Student: A phenylalanine near the start of a helix sits amid the binding site on our target, a DUF72 domain-containing protein from a Candidatus Bathyarchaeota archaeon. We begin with a 91-residue minibinder.

Target: MVLESLDVSHVTDPFRSLPAYSGSVVYLRLHGSGSRMYYYQYSNEELAELHRIVKSLDSNGKEVYVLFNNLSMFEDASRFLAFNETGRFPPLMLRGTDSIKALLTHIRYPSTKSAIMKKIGWRLVELEEQRQVRLKELLGDIPSGSYKNAEEILRETSI

Starting binder: GSYYLIFNINTGKATFYNGDDDKDIDEEELFLALLIVLDMADLFNDAADDIAIDFEIETIQDEYDSKGIKTDFDAAVVNKELYRVIKFKFQ

Computed backbone of the complex, before any changes:
């Protein structure tokens, strides 16, 4: 299997640099586009751009392997494949305020604002009707300090 | 050495192999790699959803790193198939 010969030194992140190598096979490995590597979820717009890049390489006779190495890799890869197949993006896993409340139960408390934002701030949530925002845009204004549980966080927000 | 666990989501087929061709296999290393495979199976079968998996990955990577085992996770899209790819590198 071609994946058996994968060499990280020959892969390129298309959002960080142009592909520089030739041959019949191209490996694109995505590490996240945020201020920290890995702590990133790709938006519909970014995945659509990735699709255009892959289609361009494919039309030039390349066999393209896309590897997601960001923390939301499984969701992003699944949504990318669905878009490639249907031309539409499935909804995000995080949908509505109740999903945010459920997500906050995964955090180990007590936790600081900084630690909370590192864990979840980069994630996308689908609010009303096709509106997608990062959690840091919803929760980033909570006071600095330590939180004992999800309820303390939620009391500091209008969500 | 380096080892790969590749799981095809569409077919359910799992493949495990040595990533470094022509190297002699270290039997202790192989045994540890197979224990890691079992841990990955438990993670993927027991997690409520992909978000739960995401939270566990960092803990798992730190734990193995403390034992001299570097792990990398990828989700791969090739043609119309989706794969989970886990690479283990023993130091």

How do the two meet?

Tutor: That phenylalanine is the target's F74, approached by the binder's second helix and its third and fourth strands. The third strand also makes backbone hydrogen bonds with the target's V66 and F68. Every structure and outcome we discuss is computed, and none is measured. All mutations are in the binder, and each variant is compared with the baseline, the best design so far.

Student: What does L82R do in the fourth strand?

Tutor: It is predicted to be severely damaging. The leucine rests against the target's A77 and S78, and with arginine no reliable complex emerges. A long, charged side chain probably fits poorly against these small, uncharged residues.

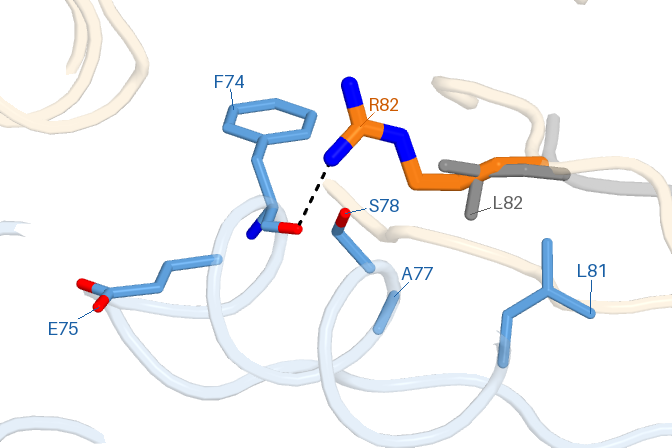
L82R beside the target's F74, A77 and S78, with the old side chain gray, the new one orange and target residues blue. Only one of the repeated predictions is pictured each time, with dashes for its possible hydrogen bonds; the text counts only contacts that most of the models share.

Student: And V77L, in the third strand?

Tutor: That is expected to reduce affinity sharply. The valine pairs its backbone with the target's V66 and packs against the target's A77, F80 and L81. Leucine leaves the binder without a dependable placement, perhaps because it is longer and less suited to a strand.

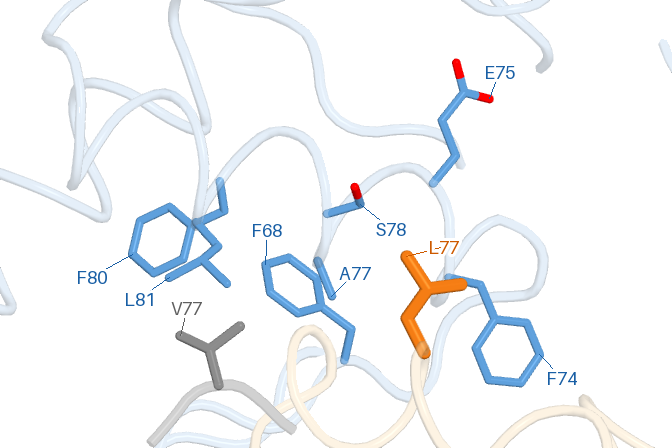
V77L among the target's F68, A77, F80 and L81.

Student: How about I51V, in the second helix?

Tutor: I51V is expected to enhance affinity, and it becomes the baseline. Isoleucine touches the target's M93 and L94. Valine keeps M93 and trades L94 for F74 and E75, while the binder's D54 gains contact with the target's S72. The shorter side chain may let the helix settle closer to F74.

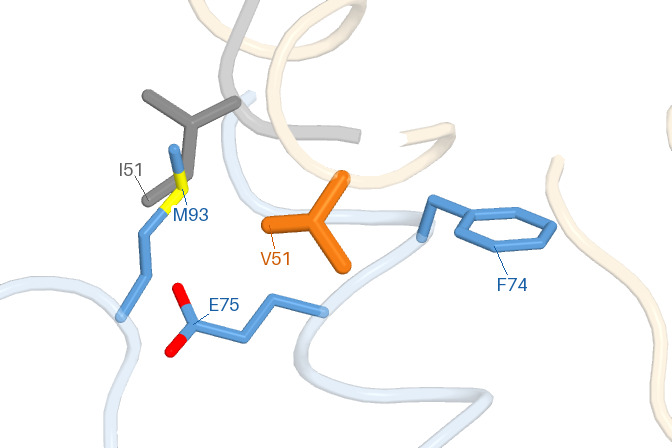
I51V with the target's F74, E75 and M93.

Student: What happens with Y4F and V85L together?

Tutor: The pair is expected to hurt badly, and no convincing complex forms. In the baseline, the first strand's Y4 only grazes the target's L6, and the fourth strand's V85 has no stable partner on the target. These contacts don't explain the loss, and neither mutation can be singled out.

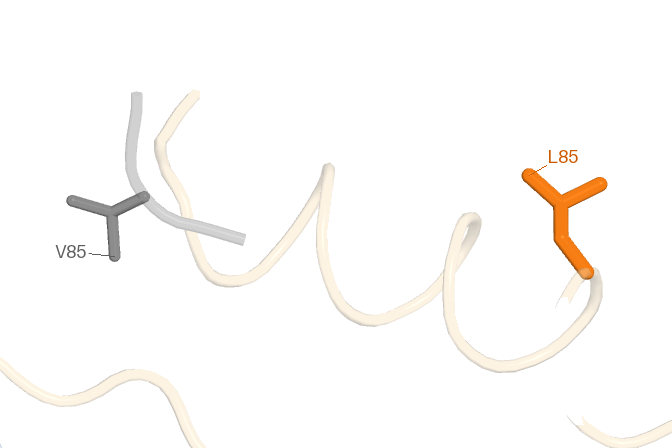
V85L, with no target residue near enough to be drawn.

Student: What about D49N, in the loop before the second helix?

Tutor: The prediction is that it is very damaging. The aspartate merely brushes the target's M93, yet with asparagine the binding arrangement becomes uncertain. Aspartate often stabilizes the start of a helix, so the cause might lie within the binder.

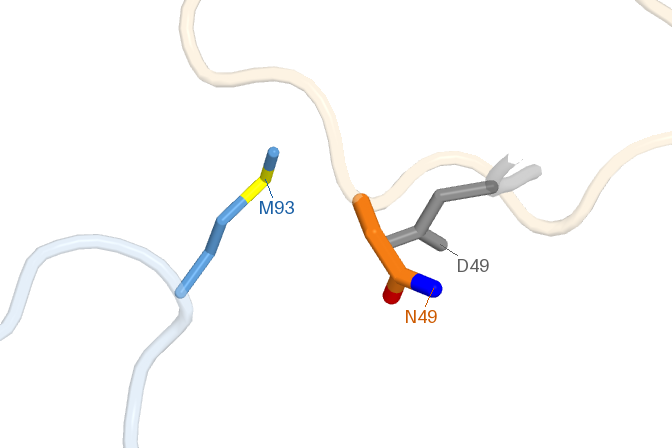
D49N near the target's M93.

Student: Further along that helix, what does E58R do?

Tutor: It is expected to reduce affinity greatly. The glutamate hydrogen-bonds to the target's Y39 and lies against Y39 and L71, while arginine keeps only L71. The binder shifts, with V51 gaining the target's L94 and L103 but losing E75, and D50 leaving the target's F74. The lost hydrogen bond probably matters, and the target's nearby K119 may repel a positive charge.

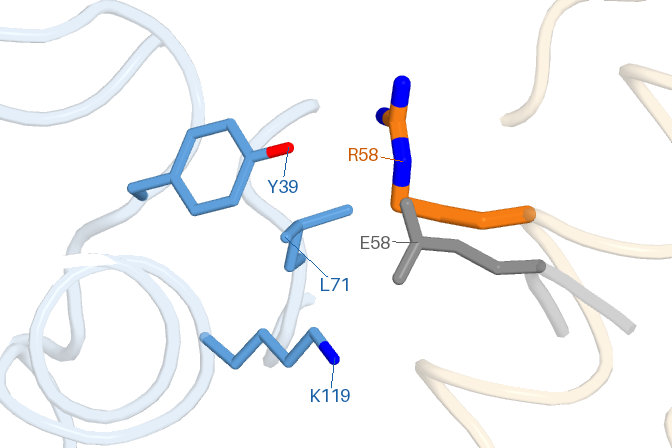
E58R with the target's Y39, L71 and K119.

Student: How does D54L fare with D74E?

Tutor: Together they are predicted to be highly damaging, with no trustworthy pose. The binder's D54 hydrogen-bonds to the backbone of the target's F74 and E75, which a leucine side chain cannot do. The binder's D74, in the third strand, forms a salt bridge with the target's R29 and packs against L67, F68 and N69. Glutamate keeps that charge but may reach too far. Either change could be responsible.

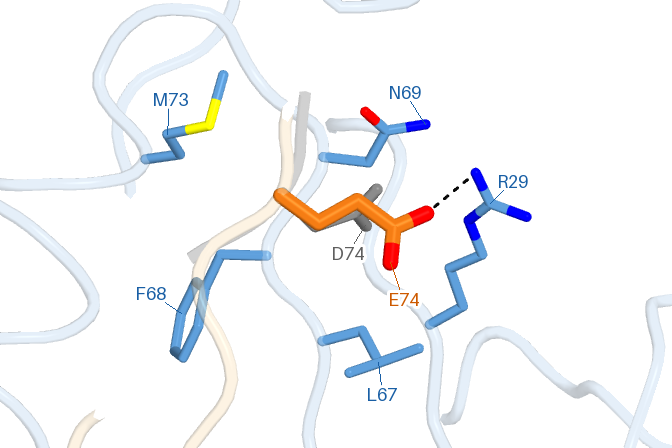
D74E beside the target's R29, L67, F68 and N69.

Student: And A52L with Y83L?

Tutor: This variant is expected to hurt a great deal, and the binder finds no clear position. A52, in the second helix, scarcely reaches the target's M93, and Y83, in the fourth strand, makes no lasting target contact. The interface offers little explanation, though either mutation might disturb the binder's own packing.

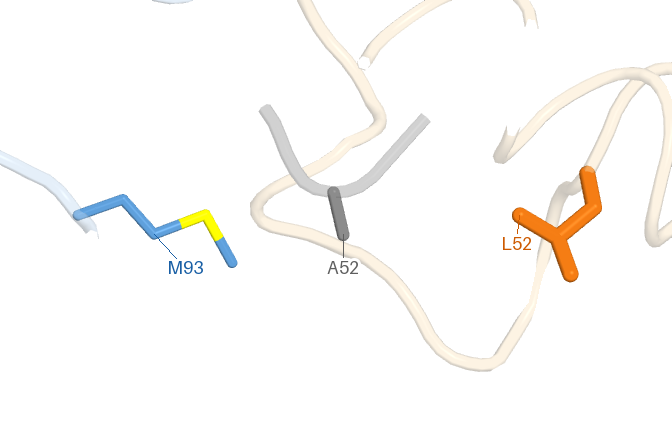
A52L near the target's M93.

Student: What does D54K do by itself?

Tutor: A steep reduction in affinity is expected, again without a credible complex. Aspartate packs against the target's S72 and F74 and can accept hydrogen bonds from backbone NH groups at the start of that helix. Lysine cannot, and its charge is unfavorable at a helix's amino end. The earlier leucine lacks an acceptor too, so both variants fit that reading.

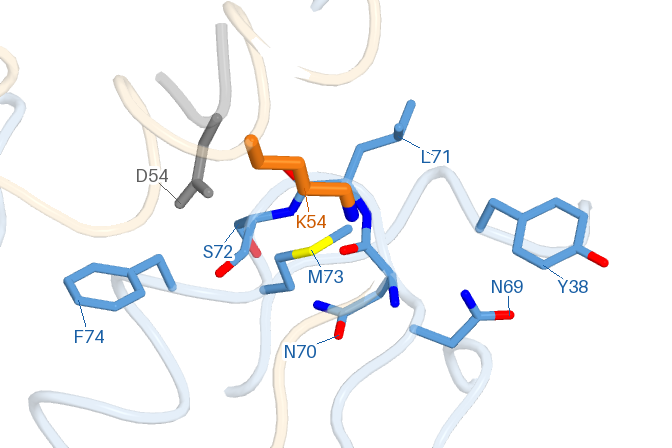
D54K with the target's L71, S72, M73 and F74.

Student: Suppose V51I restores the isoleucine, along with D72E?

Tutor: The combination is predicted to be tolerated, with little change, and the baseline stays. Isoleucine keeps the target's E75 and M93 but loses F74. At binder position 72, in the third strand, glutamate preserves the salt bridge to the target's R29 but drops the hydrogen bond to N69. That hydrogen bond seems dispensable here, although the mutations could mask each other's effects.

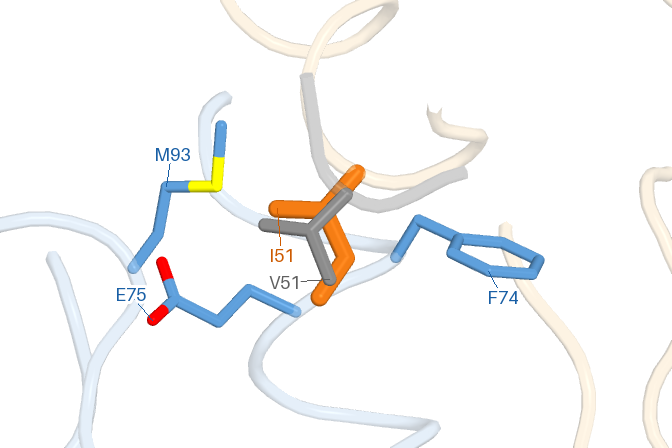
V51I with the target's F74, E75 and M93.

Student: And D72E paired with K80W?

Tutor: That pairing is expected to hurt. E72 again holds the target's R29 and loses N69. The binder's K80, in a loop, rests on the target's E85, whereas tryptophan spreads across the target's H51, V54, K55, F80, L81 and N84 and hydrogen-bonds to D58. The binder shifts: its D54 gains a salt bridge with the target's R123, but its I9 loses the target's F74. The tryptophan may pull it off its earlier seat, though this variant doesn't isolate that effect.

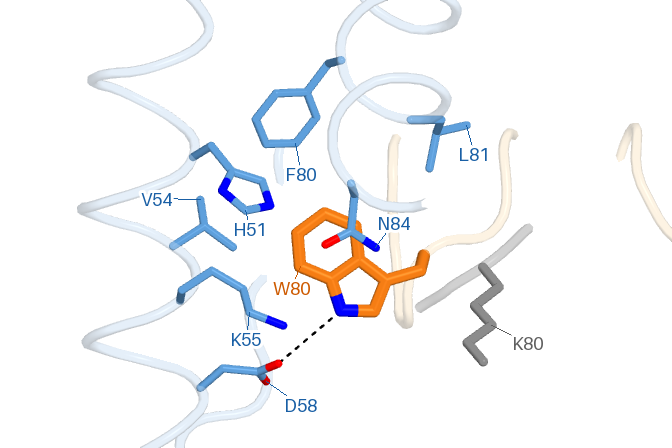
K80W among the target's H51, V54, K55, D58, F80, L81 and N84.

Student: What if E58R comes with A76I?

Tutor: Affinity is expected to fall a long way, and no well-defined complex results. Arginine again replaces the glutamate that bonds to the target's Y39. A76, in the third strand, only skims the target's V66 and L67. Since E58R is predicted to be very damaging alone, we learn little about the isoleucine.

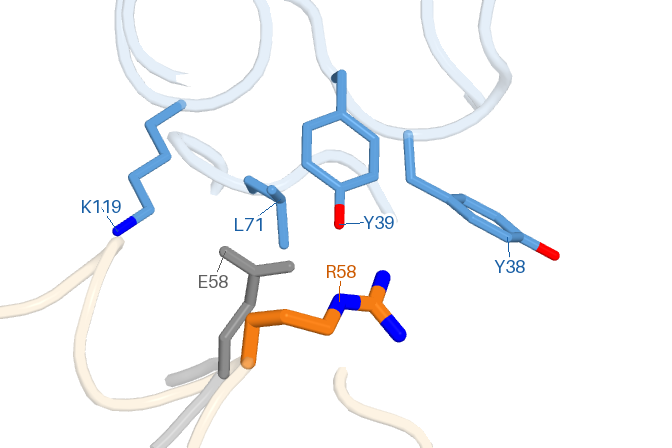
E58R with the target's Y38, Y39, L71 and K119.

Student: How about I6R, in the first strand?

Tutor: It is predicted to be strongly damaging. Isoleucine packs against the target's L3, while arginine hardly reaches the neighboring E4. The binder's V51, D74 and K80 also lose contact with the target's E75, N69 and E85, respectively. Giving up a hydrophobic side chain here seems to loosen the wider interface.

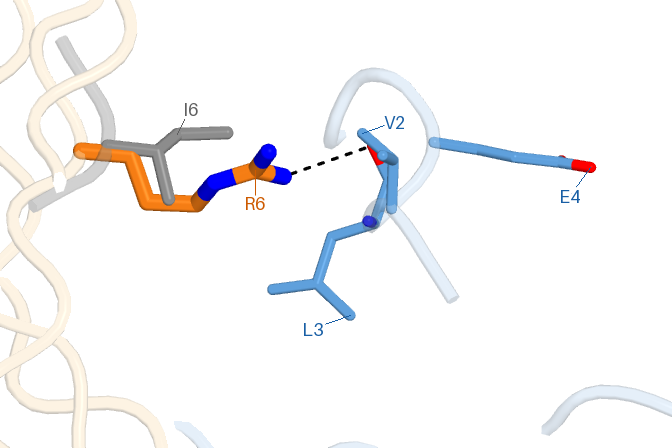
I6R near the target's V2, L3 and E4.

Student: What comes of E58L with A75N?

Tutor: They are expected to hurt severely, leaving the pose unresolved. Leucine cannot make the glutamate's hydrogen bond to the target's Y39. The binder's A75 pairs its backbone with the target's F68 and tucks against M73 and F74, where a larger, polar asparagine may not fit. Their separate effects are unknown.

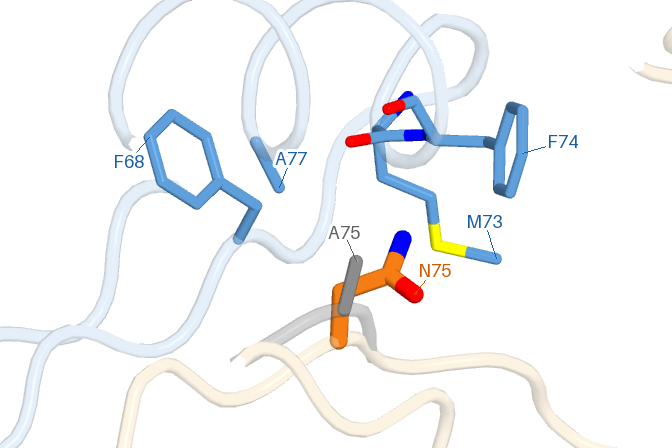
A75N among the target's F68, M73, F74 and A77.

Student: And N45L with D50P?

Tutor: This pair is predicted to be advantageous, and both mutations join I51V in the baseline. Position 45, in the first helix, has no consistent target contact before or after. Proline at 50 packs against the target's F74, as aspartate does, and the binder's A76 gains contact with the target's L67. Proline suits the first turn of a helix and offers an aromatic ring a nonpolar surface, but the leucine may contribute too.

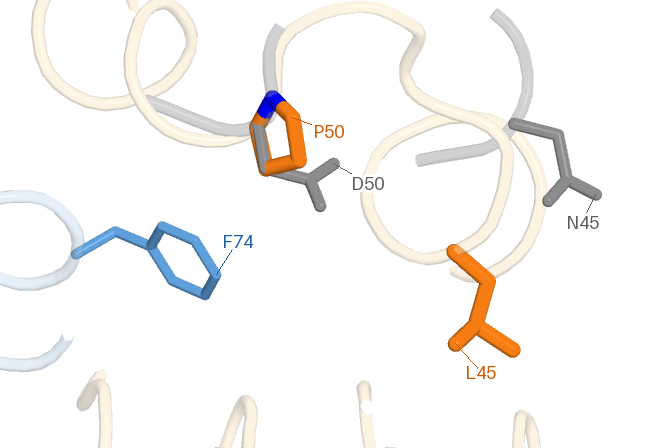
D50P and N45L, with the target's F74.

Student: On that baseline, what do I53Q and L82R do?

Tutor: They are expected to reduce affinity heavily. I53, in the second helix, has no regular target partner, while glutamine reaches the target's F74. L82 packs against the target's F74, A77 and S78, but arginine touches only L81. The binder shifts, and its I9, P50 and V51 all lose F74. L82R is the likelier cause, given its earlier result alone.

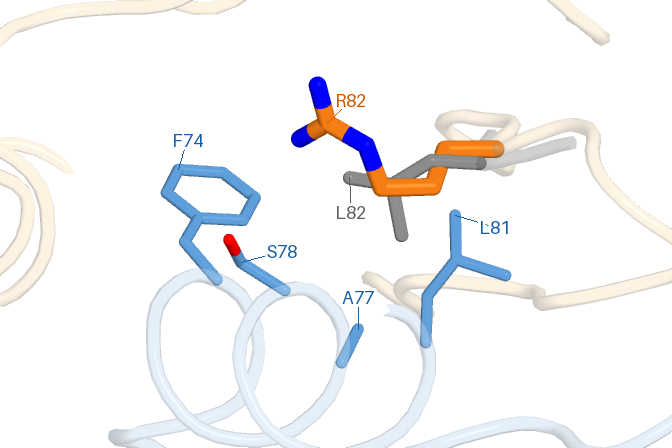
L82R with the target's F74, A77, S78 and L81.

Student: Which design is best overall?

Tutor: The one carrying N45L, D50P and I51V. It is predicted to bind better than the start, with a confidently modelled interface.

Final binder: GSYYLIFNINTGKATFYNGDDDKDIDEEELFLALLIVLDMADLFLDAADPVAIDFEIETIQDEYDSKGIKTDFDAAVVNKELYRVIKFKFQ

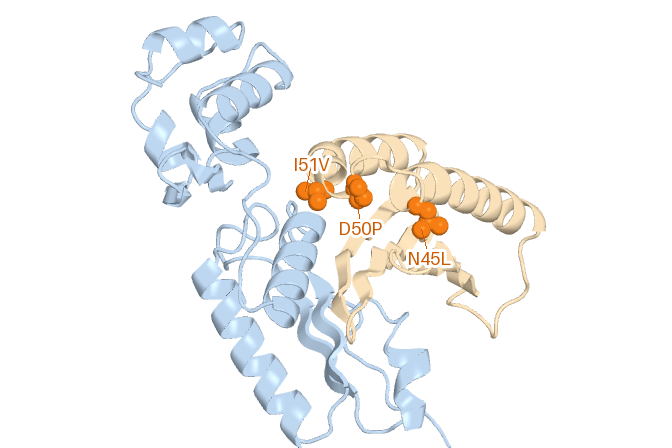
The final complex, with the target pale blue, the binder pale orange and side chains that differ from the start as orange spheres.

Student: So what does this target want from a binder?

Tutor: The predictions favor nonpolar side chains around the target's F74, supplied by the binder's I9, P50, V51, A75 and L82. They favor a strand paired with the target's V66 and F68, with a small residue at binder position 75 and valine rather than leucine at 77.

Acidic side chains suit the polar spots. The binder's D54 meets the backbone of the target's F74 and E75, and its E58 meets the target's Y39 and K119. The binder's D72 and D74 pair with the target's R29, and glutamate appears acceptable at 72.

The predictions argue against positive charges at binder positions 6, 54, 58 and 82, and against losing D49. Be wary, too, of bulky additions that gain peripheral contacts while shifting the binder's hold on the target's F74.